A binder for this site has to cover a surface where exposed loop backbone, nonpolar side chains and charged groups lie close together. Shielding the nonpolar parts from water is useful, but any polar group buried along with them needs a new partner. The target is a bacterial CoA-binding domain-containing protein, possibly a single domain of it, and the binder is a 66-residue minibinder. All structures and outcomes here are computed, and none rests on a measurement.

Target sequence: MDDNNQPTVAVIGASDDPEKFSNKSQRAHAAIGYEVYPVNPKGGEIEGRTVYKSIDEVPVGPLDRVTMYVRPEVGVTLLEAIAKKGCGELWLNPGTDSPELIAKAQELGLVPVVACSLVDCRKRGA

Starting binder: KLNFTEEELERLMYSYYKSNGMYNPKFLERFSAKRLNKYVKQADSLEEVKLILEQAYEYFRENYDQ

The binder meets the target mainly through its third and fourth helices. The third lies against the target loop from Leu92 to Asp97 and the stretch around Val114, while the fourth reaches target Val119, Phe21 and Arg71. Each variant makes one swap in the best design so far and is compared with it.

Swapping Tyr39 to Arg, in the binder's third helix, is computed to be strongly unfavorable. The tyrosine rests against target Pro94, Val114 and Ala115, and hydrogen bonds to Asp97 and the backbone of Leu92 and Asn93. Arginine keeps those backbone bonds and forms a salt bridge with Asp97, but binder Lys38 loses its own bridge to that residue and binder Gln42 loses contact with target Cys116. A flexible, charged chain probably fills this space less well than a ring, despite its polar contacts. The starting design stands.

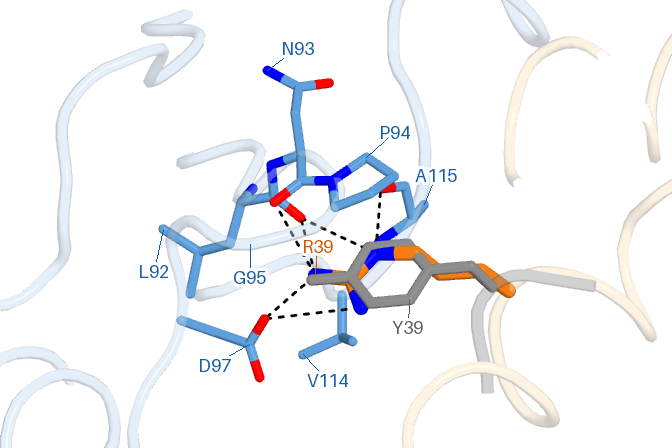
Binder Tyr39 to Arg, with the old side chain in gray, the new one in orange and target residues, including Leu92, Pro94 and Asp97, in blue. In every panel, a dashed line is a polar contact in that particular model; the text goes by what most predictions agree on, which may be fewer bonds.

Gln55 to Glu, in the binder's fourth helix, is computed to be favorable. Both side chains lie against target Phe21 and Pro94, so the contacts do not explain the gain. The swap adds a negative charge with almost no change of shape, and a longer-range electrostatic effect is possible, but no new salt bridge appears. Glu55 is carried forward.

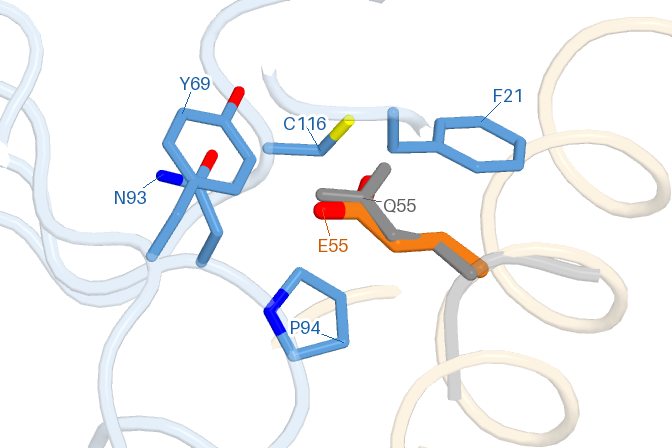
Binder Gln55 to Glu, with target Phe21, Tyr69 and Pro94.

Near the end of the same helix, Asn63 to Asp is computed to be unfavorable. Asparagine sits against target Arg71, and an acid might be expected to pair with that positive charge. Instead, aspartate hardly reaches it. The weakened contact may account for the cost, which a salt bridge gained between binder Glu62 and target Lys20 does not offset. Asn63 stays.

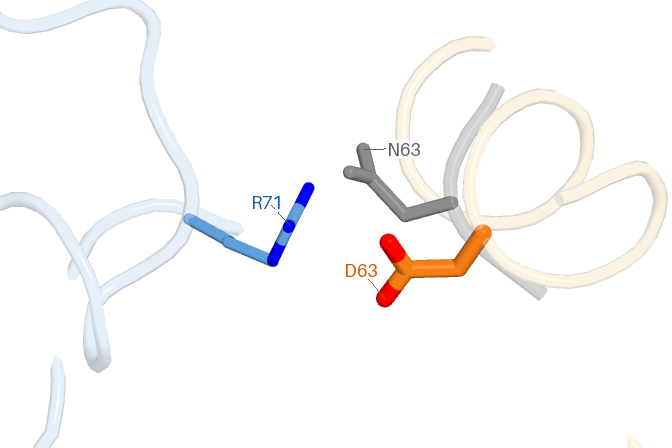
Binder Asn63 to Asp, with target Arg71.

The variant that changes binder Asn63 to Leu is also computed to be unfavorable. Leucine offers a nonpolar surface, yet it too only grazes target Arg71, and binder Glu62 again pairs with target Lys20. That an acid and a hydrocarbon fare alike suggests that the fit against Arg71 matters more than polarity. The swap is dropped.

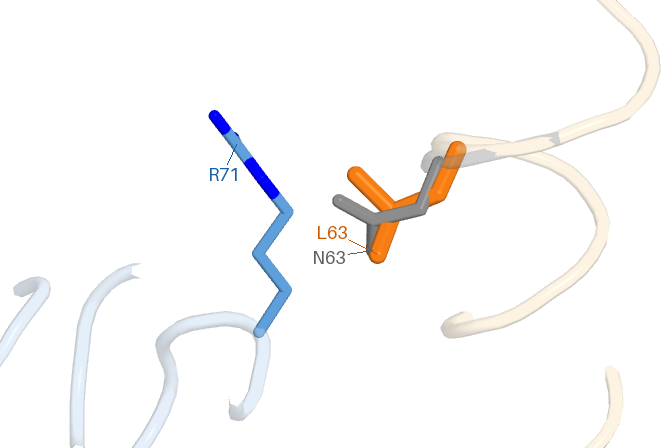
Binder Asn63 to Leu, with target Arg71.

Leu51 to Ile, earlier in the binder's fourth helix, is computed to be neutral. Leucine touches target Phe21 and Val119, whereas isoleucine, which branches closer to the backbone, keeps only Val119. Binder Glu62 also loses its contact with target Lys20. Other residues of the helix still cover Phe21, which may be why the change is tolerated. With nothing gained, Leu51 remains.

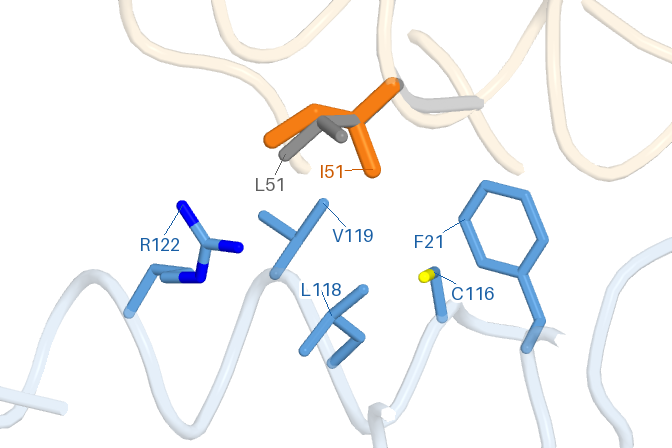
Binder Leu51 to Ile, with target Phe21, Leu118 and Val119.

Changing binder Glu55 to Thr is computed to be unfavorable. Threonine is shorter and uncharged, but it meets target Phe21 and Pro94 just as glutamate does. The contacts again leave the result unexplained, a reminder that side chains with the same neighbors need not be equivalent. The best design so far keeps Glu55.

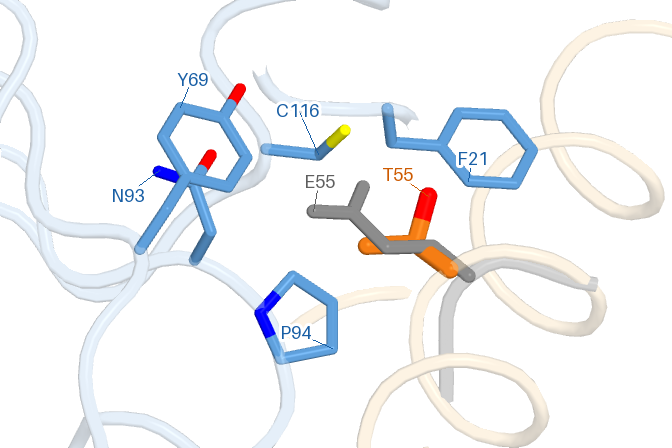
Binder Glu55 to Thr, with target Phe21, Asn93 and Pro94.

In the binder's third helix, Tyr39 to Gly is computed to be strongly unfavorable. Without a side chain, the position loses its hydrogen bonds to target Leu92, Asn93 and Asp97 and retains only a faint contact with Val114. The salt bridge from binder Lys38 to target Asp97 also disappears. The swap probably leaves a gap in the interface, and glycine may loosen the helix as well. Tyr39 is retained.

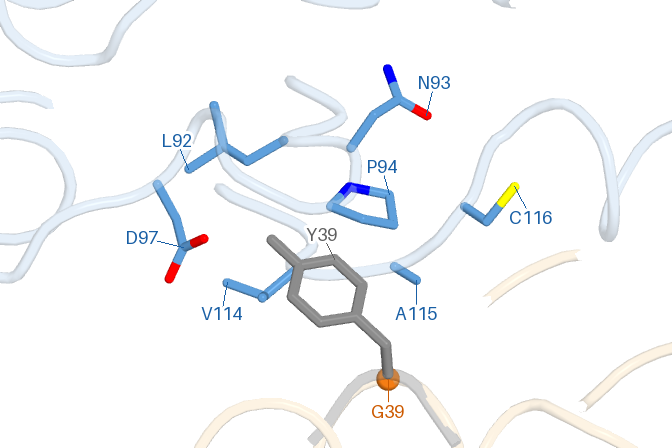
Binder Tyr39 to Gly, with target Leu92, Pro94, Asp97 and Val114.

For Glu48 to Gln, in the binder's fourth helix, the computed effect is negligible. Glutamine preserves the contacts with target Val119 and Lys123 but cannot form the salt bridge to the lysine. That bridge seems to add little, perhaps because binder Asp44 also pairs with Lys123. Glu48 is left in place.

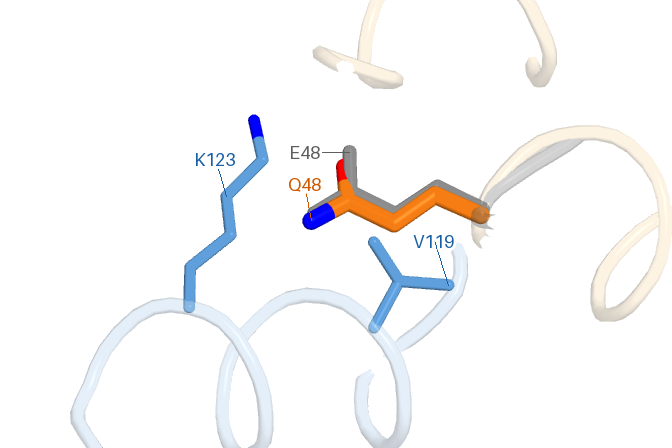
Binder Glu48 to Gln, with target Val119 and Lys123.

The swap of binder Tyr39 to Met is computed to be unfavorable. Methionine still lies against target Pro94, Val114 and Ala115, but makes none of tyrosine's hydrogen bonds, and binder Lys38 again loses its bridge to target Asp97. The cost is smaller than with glycine or arginine. This suggests that uncharged bulk supplies part of what the site needs, while tyrosine's ring and hydroxyl supply more. The variant is set aside.

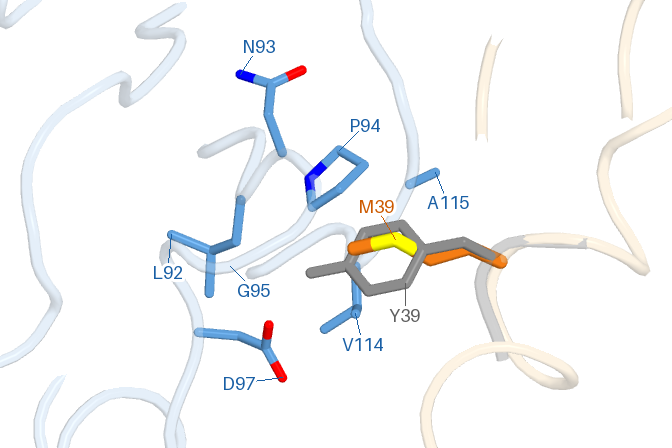
Binder Tyr39 to Met, with target Pro94, Asp97, Val114 and Ala115.

At the neighboring binder position, Lys38 to Arg is computed to be neutral. Lysine forms a salt bridge with target Asp97, whereas arginine leans on target Val114. Since the bridge can be traded away without evident cost, its loss is unlikely to be the main reason for the results at binder position 39. Lys38 stays.

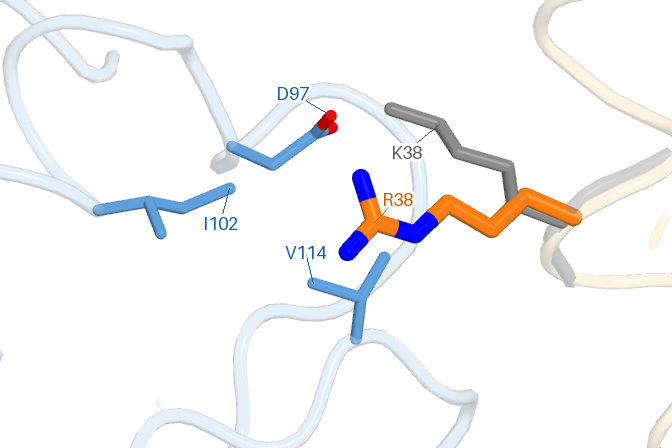
Binder Lys38 to Arg, with target Asp97, Ile102 and Val114.

Tyr59 to Phe, in the binder's fourth helix, is computed to be favorable. Tyrosine touches target Arg71 and Gly95 and hydrogen bonds to the Gly95 backbone. Phenylalanine gives up that bond but keeps both neighbors and adds target Tyr69, Val70 and Thr96. Elsewhere, binder Tyr64 now meets target Arg71 and hydrogen bonds to Glu73, and binder Tyr39 settles against target Leu92. Removing the hydroxyl apparently lets the ring sit more snugly between the target's loops, a fit that may be worth more than the hydrogen bond. Phe59 joins Glu55 in the best design so far.

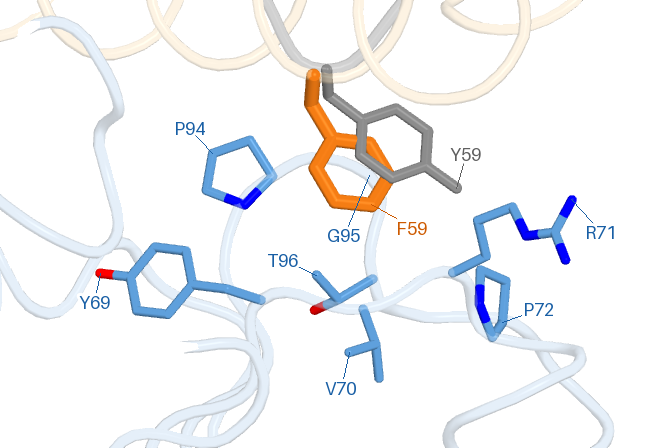
Binder Tyr59 to Phe, with target Tyr69, Val70, Arg71, Gly95 and Thr96.

Made in this new background, binder Lys38 to Arg is again computed to be neutral. Here lysine already rests on target Val114, and arginine does the same. Either long, positively charged side chain appears to serve, and the lysine is kept.

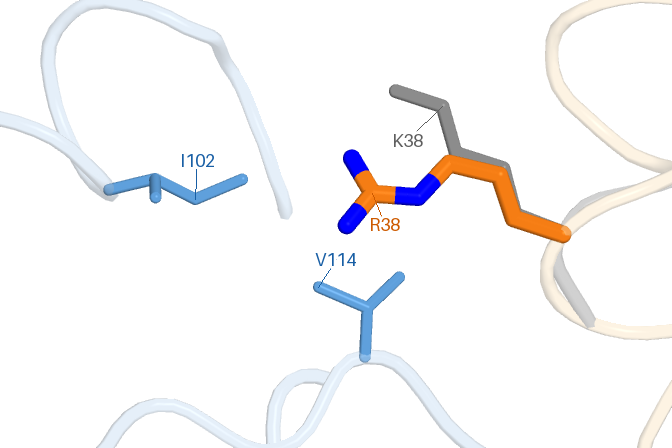
Binder Lys38 to Arg, with target Ile102 and Val114.

Swapping binder Glu55 to Val is computed to make little difference. Valine maintains the contacts with target Phe21 and Pro94, so a negative charge is not essential here, at least with Phe59 in the binder. Valine may suit these nonpolar rings better than the similarly shaped but polar threonine, although the two swaps are made in different backgrounds. Glu55 remains.

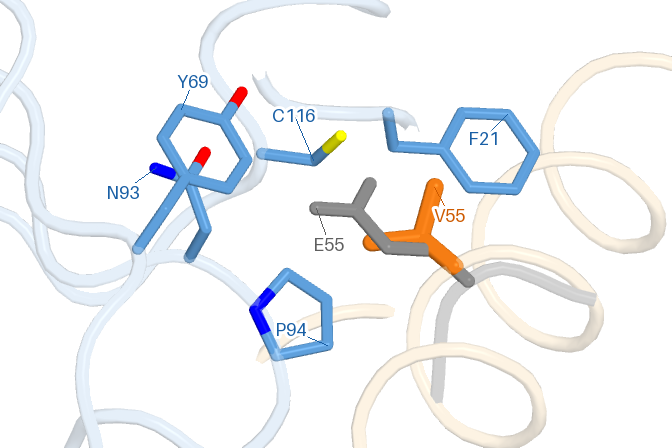
Binder Glu55 to Val, with target Phe21, Pro94 and Cys116.

In the binder loop before the third helix, Phe31 to Trp is computed to be unfavorable. Phenylalanine lies against target Gly95. The larger ring reaches target Pro94 as well, but binder Tyr39 loses its close fit against target Leu92. The added bulk may therefore disturb a more valuable contact nearby. Phe31 is kept.

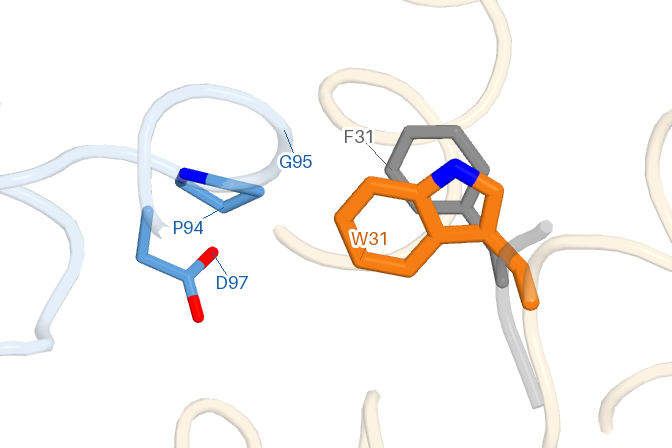
Binder Phe31 to Trp, with target Pro94, Gly95 and Asp97.

The variant that changes binder Phe59 to Ile is computed to be strongly unfavorable. Isoleucine still touches target Val70, Gly95 and Thr96, but no longer Tyr69 or Arg71. Contacts also shift along the helix: binder Leu51 loses target Leu118, binder Ile52 trades target Val119 for Pro94, and binder Glu58 gains contacts with target Lys20 and the Phe21 backbone. Nonpolar character alone seems insufficient, and the reach and flat face of a ring probably help seat the whole helix. Phe59 stays.

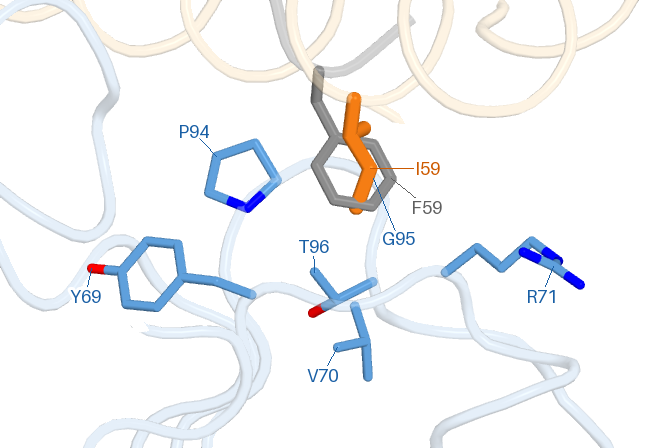
Binder Phe59 to Ile, with target Tyr69, Val70, Arg71 and Gly95.

Binder Asn63 to Met is computed to be neutral. Methionine stays against target Arg71, while binder Glu62 gains a salt bridge to target Lys20 and binder Tyr64 loses its hydrogen bond to target Glu73. The result fits the idea that this position needs to reach Arg71, which aspartate and leucine scarcely do in the earlier background. Asn63 is retained.

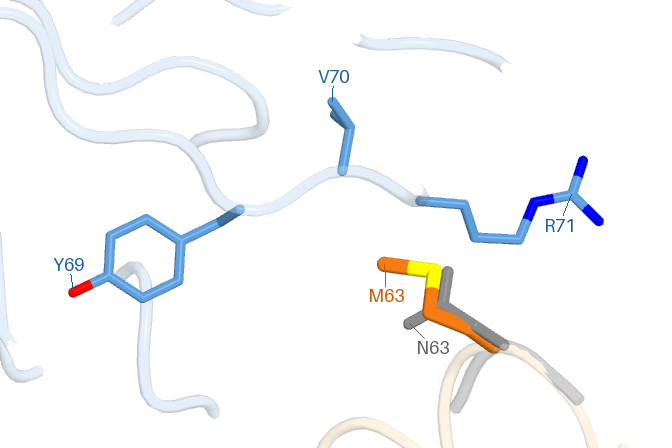
Binder Asn63 to Met, with target Tyr69, Val70 and Arg71.

The best design overall carries Gln55 to Glu and Tyr59 to Phe. Together they are computed to be strongly favorable relative to the start, and the interface is predicted with confidence.

Final binder: KLNFTEEELERLMYSYYKSNGMYNPKFLERFSAKRLNKYVKQADSLEEVKLILEEAYEFFRENYDQ

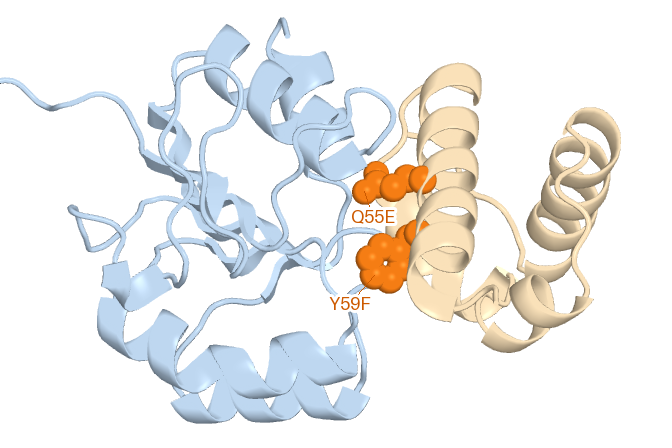
The whole final complex, with the target in pale blue, the binder in pale orange and the changed side chains, Glu55 and Phe59, as orange spheres.

Against this target, the predictions favor a binder built around aromatic side chains at positions 39 and 59. Position 39 does best with tyrosine, which covers target Pro94, Val114 and Ala115 while hydrogen bonding to the loop backbone and Asp97. Position 59 does best with phenylalanine, whose plain ring fits between the target loops bearing Tyr69 and Gly95. Around these, binder position 55 favors glutamate, with valine about as good, and position 63 accepts asparagine or methionine, both of which reach target Arg71. Conservative swaps at binder positions 38, 48 and 51 have little predicted effect, even when a salt bridge is lost.

The predictions argue against removing the ring at binder position 39 or 59, enlarging Phe31 to tryptophan, placing threonine at 55, or using aspartate or leucine at 63. On the whole, they favor a close fit to the target's loops over extra bulk or a charge pair formed at the expense of that fit.